The binder covers a mixed surface on a Lachnospiraceae [ribosomal protein bS18]-alanine N-acetyltransferase: strands bearing glutamates beside a patch of alanines and tyrosines, bordered by helices and by loops rich in aromatic residues. It is a 75-residue minibinder that meets this surface with two helices, the second making most of the contacts.

Target sequence: MVISRMKTEDVTDAARIEEKIFSTPWSEQSFLEALEQEYTVFFAAKKKEHCVGYIGAYFAADEAEITNVAVEMEYRRRHIAEALVAEMQKEAAGRGTHSIFLEVRCSNTGAIALYQKMGFSICGTRRGFYEKPKEDAYVMVYTPEISTTTGED

Starting binder sequence: SRLEAYLRQLQEELETLQAFRARLLRLNAELAASPDGGSPAAKKQMASWRRQIKHIEFVIDRFKFKIEKVKAALQ

Predicted starting complex, target first:
Amino acid sequence: MVISRMKTEDVTDAARIEEKIFSTPWSEQSFLEALEQEYTVFFAAKKKEHCVGYIGAYFAADEAEITNVAVEMEYRRRHIAEALVAEMQKEAAGRGTHSIFLEVRCSNTGAIALYQKMGFSICGTRRGFYEKPKEDAYVMVYTPEISTTTGED
Amino acid sequence: SRLEAYLRQLQEELETLQAFRARLLRLNAELAASPDGGSPAAKKQMASWRRQIKHIEFVIDRFKFKIEKVKAALQ
């Protein structure tokens, strides 16, 4: 298994995985449009020539927003998702990013536990963020250790 | 100063994010107005763009907050 920057040829697999996992999946076109933007970063986890998982984020100045984390059902071992998150954290640290944010369904206790293990903590709630079914999201934040803030502005 | 340079960077990146959001909104409106706008495929695409827009709006809101704090510090 190799983790590398997502390329255009990975998008068909990524969109297929999205459809299986998310109630409002990103389309192939949405992935392509996002990949064209300089402020996005996507990593793909690949077995041979097949994308089996991915992570995406928007980067803007000193913050990042993770938009998608997914691993194909047959490859659901906690280390692939953890490796994808770790790769994005490494990218953020290399850019001097102070904070990484994400949203997660309040009921998704498995994902919440994974993110907490990776150093994220709950910092807020977005009411009605998810649909099908309608559900609140926790907002979680990670602050890289080498870019620790000393207080609030 | 460094703080003024940081403010300029935030403002430039905010403009880029707002332009991307505006493009997604235009694509959504154009598809909605098209002959196929009521089709299941069109509705799925528009939902995809709406999900992207939600993430972009969070980043935009974070930037607006930071810009106001930096402006206050420059006073």

Every structure here, and every gain, loss or neutral effect, is a computational estimate rather than a measurement. Each variant is compared with the reference, the best design up to that point.

## Variant 1: K54E

Binder Lys54, on helix 2, lies against target Phe129 and hydrogen-bonds to its backbone. The predicted verdict on K54E is detrimental. The variant has no reliably modelled pose, but a negative charge plausibly suits this acidic surface poorly, with target Glu131 nearby.

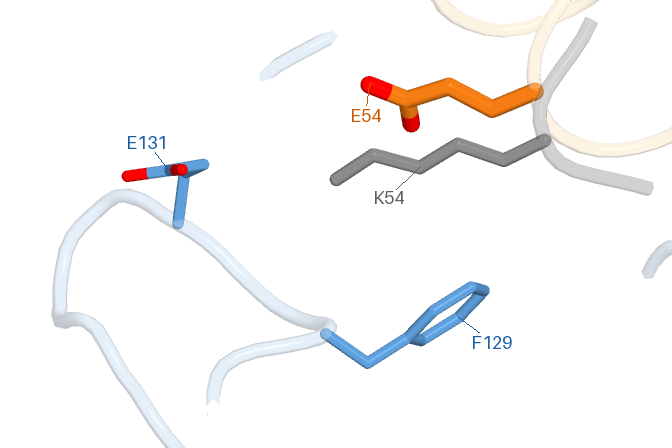
K54E, with the old side chain in gray, the new one in orange, and target Phe129 and Glu131 in blue. The close-ups each come from a single predicted structure, whose polar contacts are dashed; the text counts only contacts that most of the models share.

## Variant 2: R62P

Binder Arg62, on helix 2, forms a salt bridge with target Glu63 and rests on Phe101. R62P, when placed in the reference, shifts predicted binding unfavorably. Where the binder would sit is uncertain. Proline removes the charge and tends to disrupt helices, and either effect could contribute.

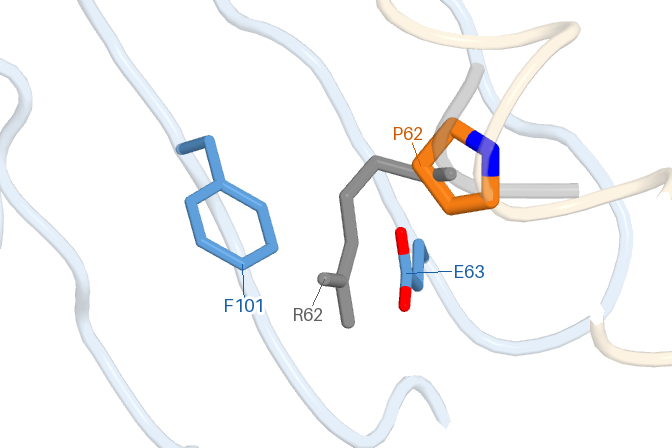
R62P beside target Glu63 and Phe101.

## Variant 3: W49S

Binder Trp49, on helix 2, donates a hydrogen bond to target Glu33. What W49S produces is essentially unaltered computed binding. Serine only grazes target Ser30, which suggests that the large ring and its hydrogen bond are dispensable. The reference keeps tryptophan.

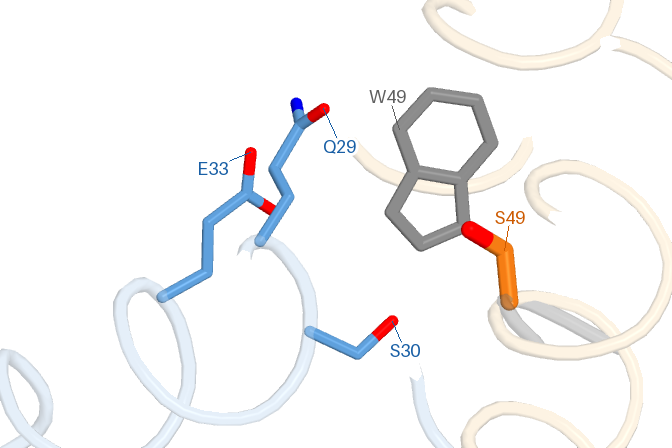
W49S with target Gln29, Ser30 and Glu33.

## Variant 4: F58L

Binder Phe58, on helix 2, contacts target Glu65, Phe101, Arg126 and Val139. F58L is predicted to leave the binder better able to bind, and is carried forward. Leucine keeps target Arg126 and meets Glu103 and Phe129, perhaps fitting more easily than a rigid ring. Contacts also shift elsewhere, with binder Phe20 and Leu24 reaching target Glu33 as binder Trp49 loses its hydrogen bond there, so the benefit may not be purely local.

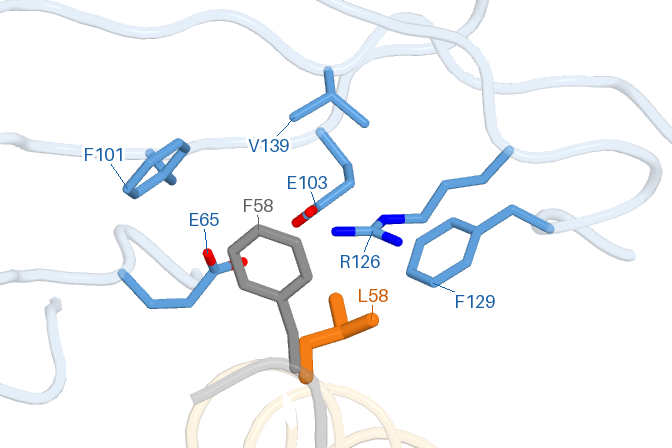
F58L among target Glu65, Phe101, Glu103, Arg126, Phe129 and Val139.

## Variant 5: E13A

Binder Glu13, on helix 1, hydrogen-bonds to the backbone of target Ala61. The computed verdict on E13A is beneficial, and it joins F58L in the reference. Alanine sits against target Ala60, while binder Tyr6 engages target Asp62 and binder Gln9 meets target Ala61, although some contacts farther along helix 1 lapse. A methyl group probably suits this alanine patch better than a carboxylate close to the target's acidic residues.

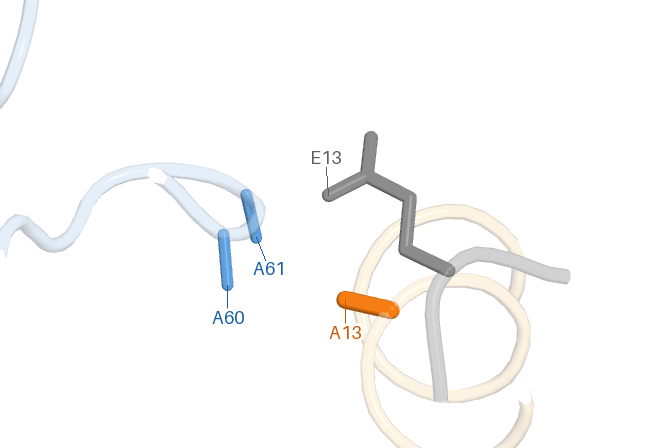
E13A against target Ala60 and Ala61.

## Variant 6: R62W

Binder Arg62 now pairs with both Glu63 and Glu65 of the target and still touches Phe101. Placed in the reference, R62W shifts predicted binding sharply for the worse. Tryptophan retains the Phe101 contact but loses the salt bridges. As with proline, the positive charge is gone, which suggests that charge pairing is the main job of this position.

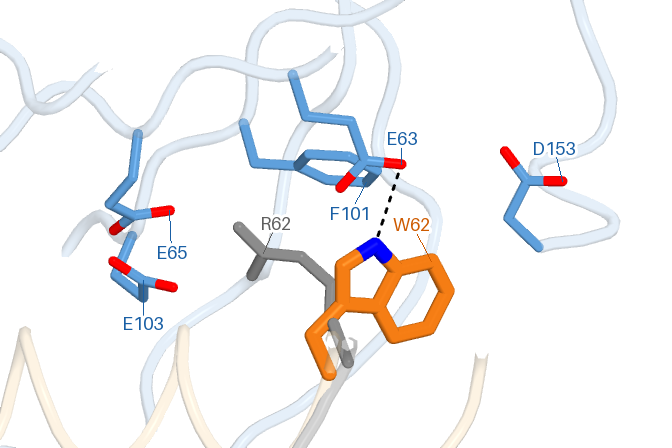
R62W near target Glu63, Glu65, Phe101 and Glu103.

## Variant 7: V59W

Binder Val59, on helix 2, rests against target Glu65. V59W produces weaker predicted binding. Tryptophan spreads over target Tyr58, Phe59, Ala60 and Glu63 through Glu65, and hydrogen-bonds to Glu63. The wider contact may come at the price of crowding, since binder His55 loses its packing against target Glu65 and binder Leu58 leaves target Phe129.

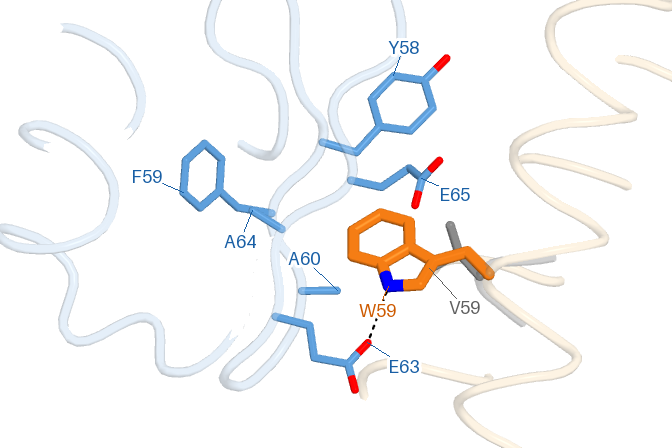
V59W with target Tyr58, Phe59, Ala60, Glu63, Ala64 and Glu65.

## Variant 8: I56A

Binder Ile56, on helix 2, touches target Tyr58. I56A is expected to leave the binder about as able to bind as before. Alanine makes no lasting contact with the target, so the isoleucine contact probably contributes little. The mutation is not kept.

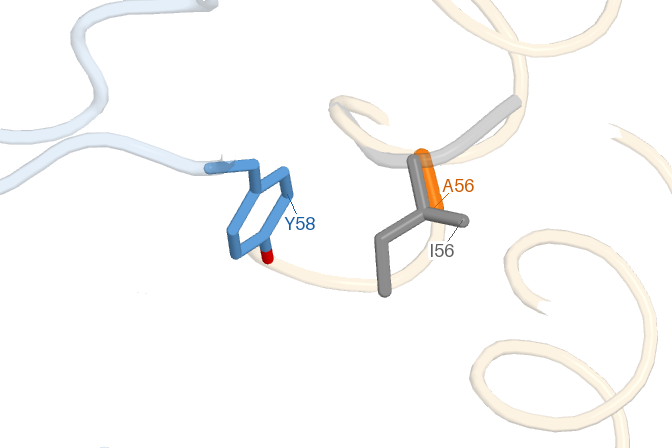
I56A beside target Tyr58.

## Variant 9: L58Q

Binder Leu58 lies among target Glu103, Arg126 and Phe129. L58Q is computed to be inconsequential, and leucine stays. Glutamine still contacts Arg126 and Phe129. Since it roughly matches leucine, which outperforms phenylalanine, moderate size and flexibility seem to matter more here than hydrophobicity.

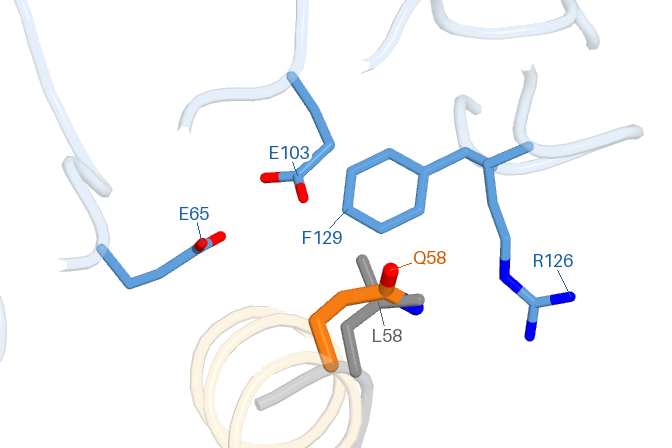
L58Q among target Glu65, Glu103, Arg126 and Phe129.

## Variant 10: V70A

Binder Val70, late in helix 2, has no persistent contact with the target. V70A leaves predicted binding about where it was and is not retained. Alanine makes no steady contact either, consistent with a position outside the interface.

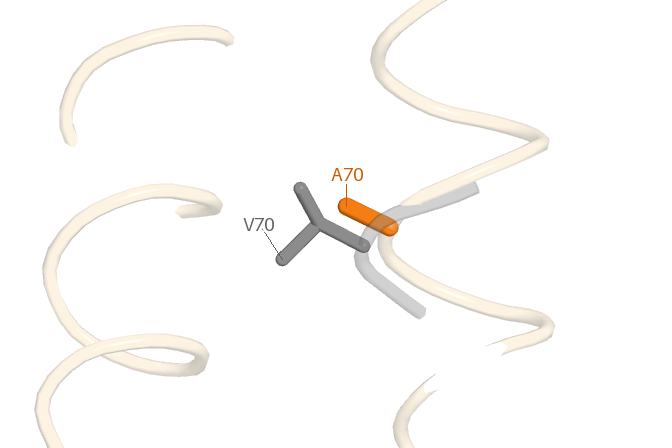
V70A, with no target residue close enough to be drawn.

## Variant 11: T16V

Binder Thr16, on helix 1, leans on target Tyr39. What T16V produces is little change in modelled binding, and threonine remains. Valine has a similar branched shape and makes the same contact, so the hydroxyl appears unimportant.

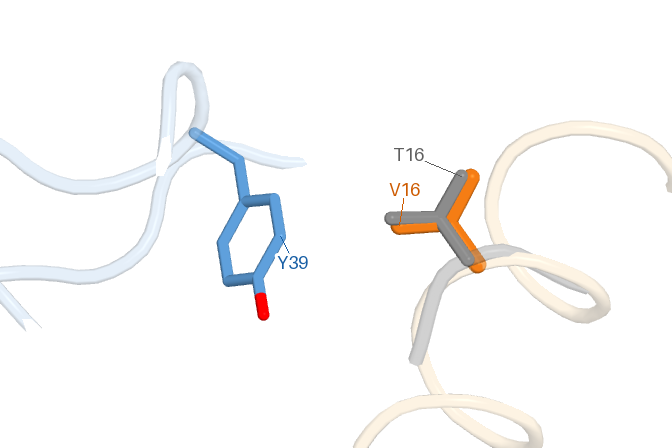
T16V against target Tyr39.

## Variant 12: Q9F

Binder Gln9, on helix 1, touches Ala61 in a target loop. Q9F is predicted to leave the binder far less able to bind. No dependable pose emerges, so contacts cannot explain the loss. One possibility is that a rigid aromatic ring has too little room beside this loop.

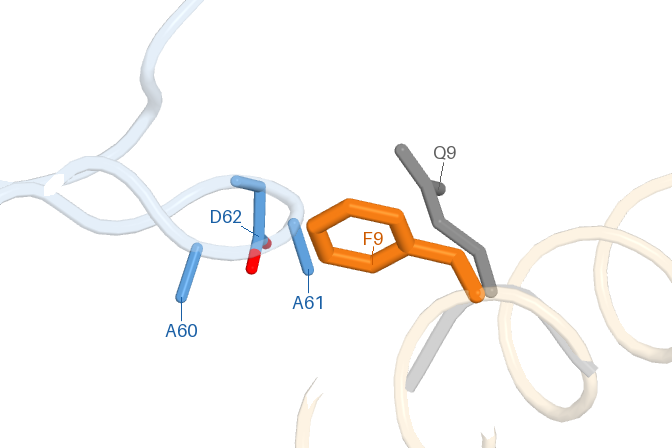
Q9F laid onto the reference pose, with target Ala60, Ala61 and Asp62.

## Variant 13: S48Q

Binder Ser48, on helix 2, nestles against target Trp26 and hydrogen-bonds to Ser30 and the Ser27 backbone. The predicted verdict on S48Q is detrimental. Glutamine keeps Trp26 and Ser30 and reaches target Pro25, but loses the backbone bond. Binder Trp49 and Gln52 also lose hydrogen bonds, to target Glu33 and Ser30 respectively. The longer side chain likely disturbs a closely spaced polar network.

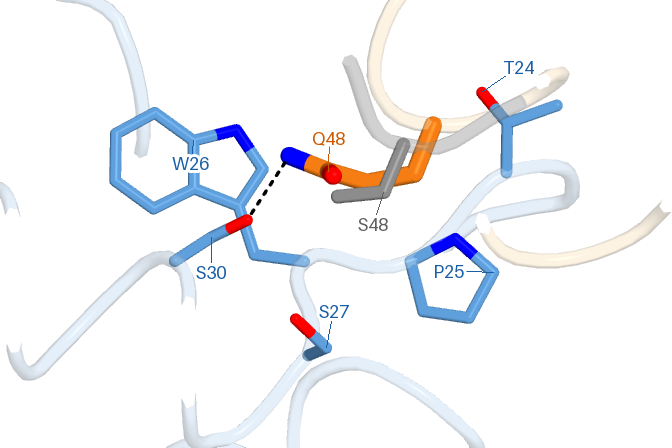
S48Q with target Thr24, Pro25, Trp26, Ser27 and Ser30.

## Variant 14: R51M

In the current reference, binder Arg51 on helix 2 contacts only target Thr24. R51M leaves computed binding roughly where it was, so arginine stays. Methionine keeps Thr24 and adds target Phe129 and Tyr130. A long nonpolar chain can apparently stand in for the charged one in this setting.

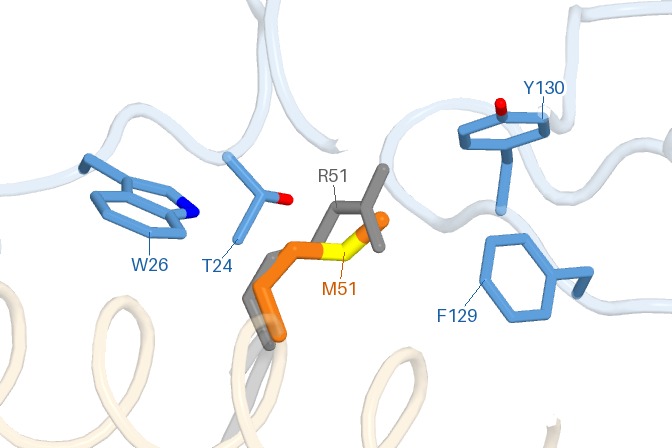
R51M among target Thr24, Trp26, Phe129 and Tyr130.

## Variant 15: F20A

Binder Phe20, on helix 1, presses against target Gln37, Tyr39 and Tyr58. F20A produces tighter predicted binding and enters the reference alongside F58L and E13A. Alanine touches only Tyr39, and binder Thr16 loses its contact with that ring. The contacts alone do not explain the gain, though removing bulk may let helix 1 settle with less strain.

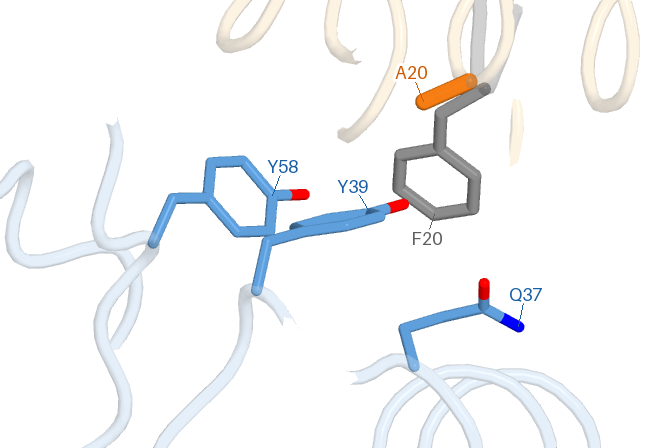
F20A beside target Gln37, Tyr39 and Tyr58.

## Variant 16: H55Q

Binder His55, on helix 2, hydrogen-bonds to target Glu65 and Glu103 and lies against Glu65 and Thr67. H55Q is expected to leave the binder about equally able to bind, and histidine is kept. Glutamine preserves these contacts and adds a hydrogen bond to the backbone of target Ile66. Either side chain can donate hydrogen bonds to the glutamates, which may be why they are interchangeable.

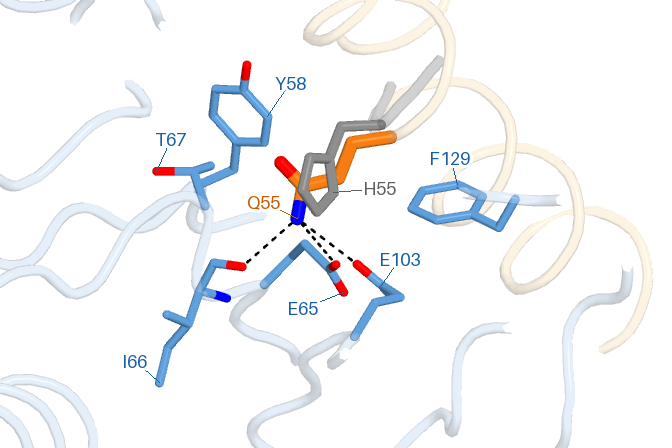
H55Q with target Glu65, Ile66, Thr67 and Glu103.

## Variant 17: L17F

Binder Leu17, on helix 1, now touches target Ala60. L17F is computed to be beneficial and is carried forward. Phenylalanine spans target Tyr39, Tyr58, Phe59 and Ala60, probably covering this largely nonpolar patch more fully. A few contacts lapse elsewhere, while binder Arg23 and Arg51 gain hydrogen bonds to target Tyr39 and the Thr67 backbone, respectively. The ring may use room freed by F20A, but L17F is not tested without that mutation.

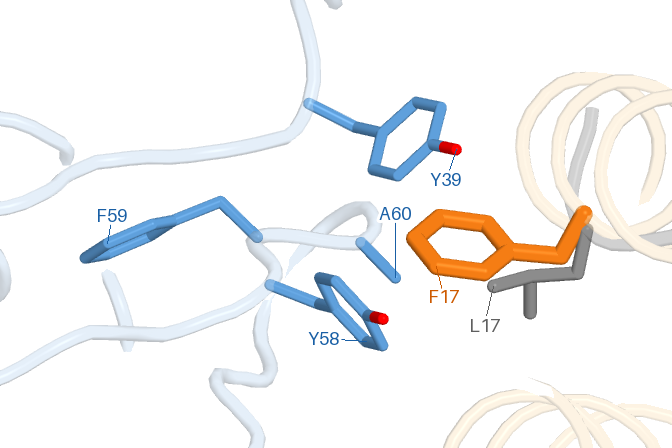
L17F against target Tyr39, Tyr58, Phe59 and Ala60.

## Variant 18: K66Y

Binder Lys66, on helix 2, forms salt bridges with target Asp62 and Glu63. K66Y, when placed in the reference, leaves predicted binding much the same and is not kept. Tyrosine lies against Glu63 and hydrogen-bonds to it, which may offset the lost charge pairing.

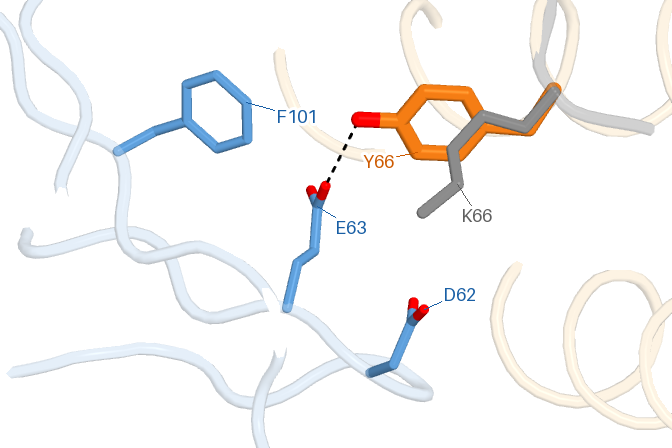
K66Y near target Asp62, Glu63 and Phe101.

## Variant 19: R23H

Binder Arg23, on helix 1, hydrogen-bonds to target Tyr39. R23H produces nearly unaltered modelled binding, and arginine remains. Histidine holds no steady contact with the target, suggesting that this hydrogen bond adds little.

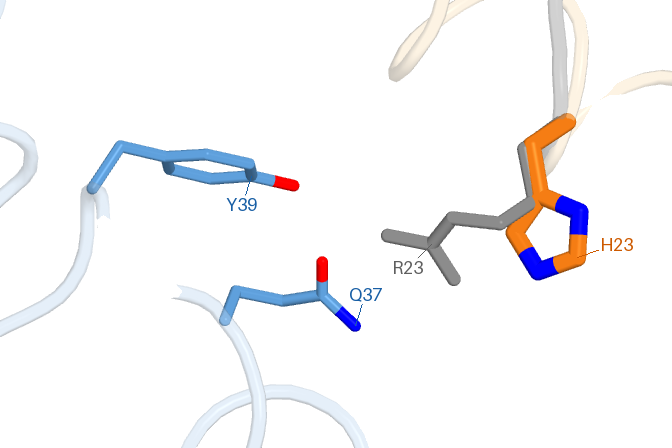
R23H with target Gln37 and Tyr39.

## The best design

The best design overall is variant 17, which carries E13A, L17F, F20A and F58L. It is predicted to bind far better than the start, and its interface is modelled with confidence.

Final binder sequence: SRLEAYLRQLQEALETFQAARARLLRLNAELAASPDGGSPAAKKQMASWRRQIKHIELVIDRFKFKIEKVKAALQ

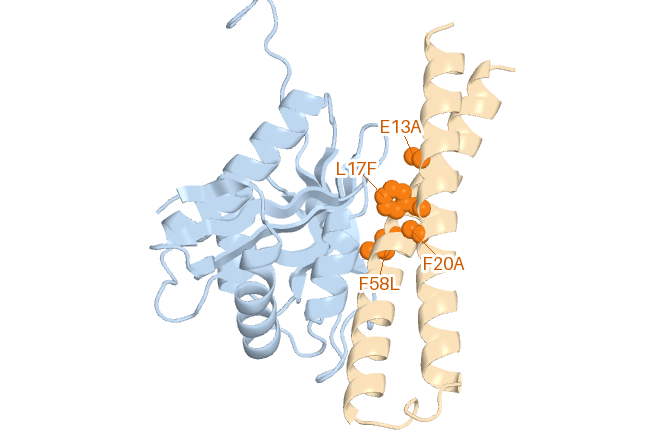
The whole final complex, with the target in pale blue, the binder in pale orange and the side chains that differ from the start as orange spheres.

## What this target wants from a binder

On binder helix 1, the predictions favor an aromatic ring flanked by small residues. Phe17 covers the target patch formed by Tyr39, Tyr58, Phe59 and Ala60, with alanines at binder positions 13 and 20 on either side.

On helix 2, they favor a small hydrogen-bonding serine at position 48 against target Trp26, Ser27 and Ser30, and lysine over glutamate at 54 beside target Phe129. Facing the target's strands, they favor a hydrogen-bond donor such as histidine or glutamine at 55, a medium-sized leucine or glutamine at 58, and compact valine at 59. Arginine at 62, paired with target Glu63 and Glu65, appears especially important.

The predictions argue against large aromatics at binder positions 9, 20, 58, 59 and 62, glutamate at 13 or 54, a longer side chain at 48, and proline at 62. Positions 16, 23, 49, 51, 56, 66 and 70 each tolerate the single replacement tried, though combinations are untested. Added contacts are a poor guide on this surface, where predicted binding seems to depend more on matching size and charge to each site.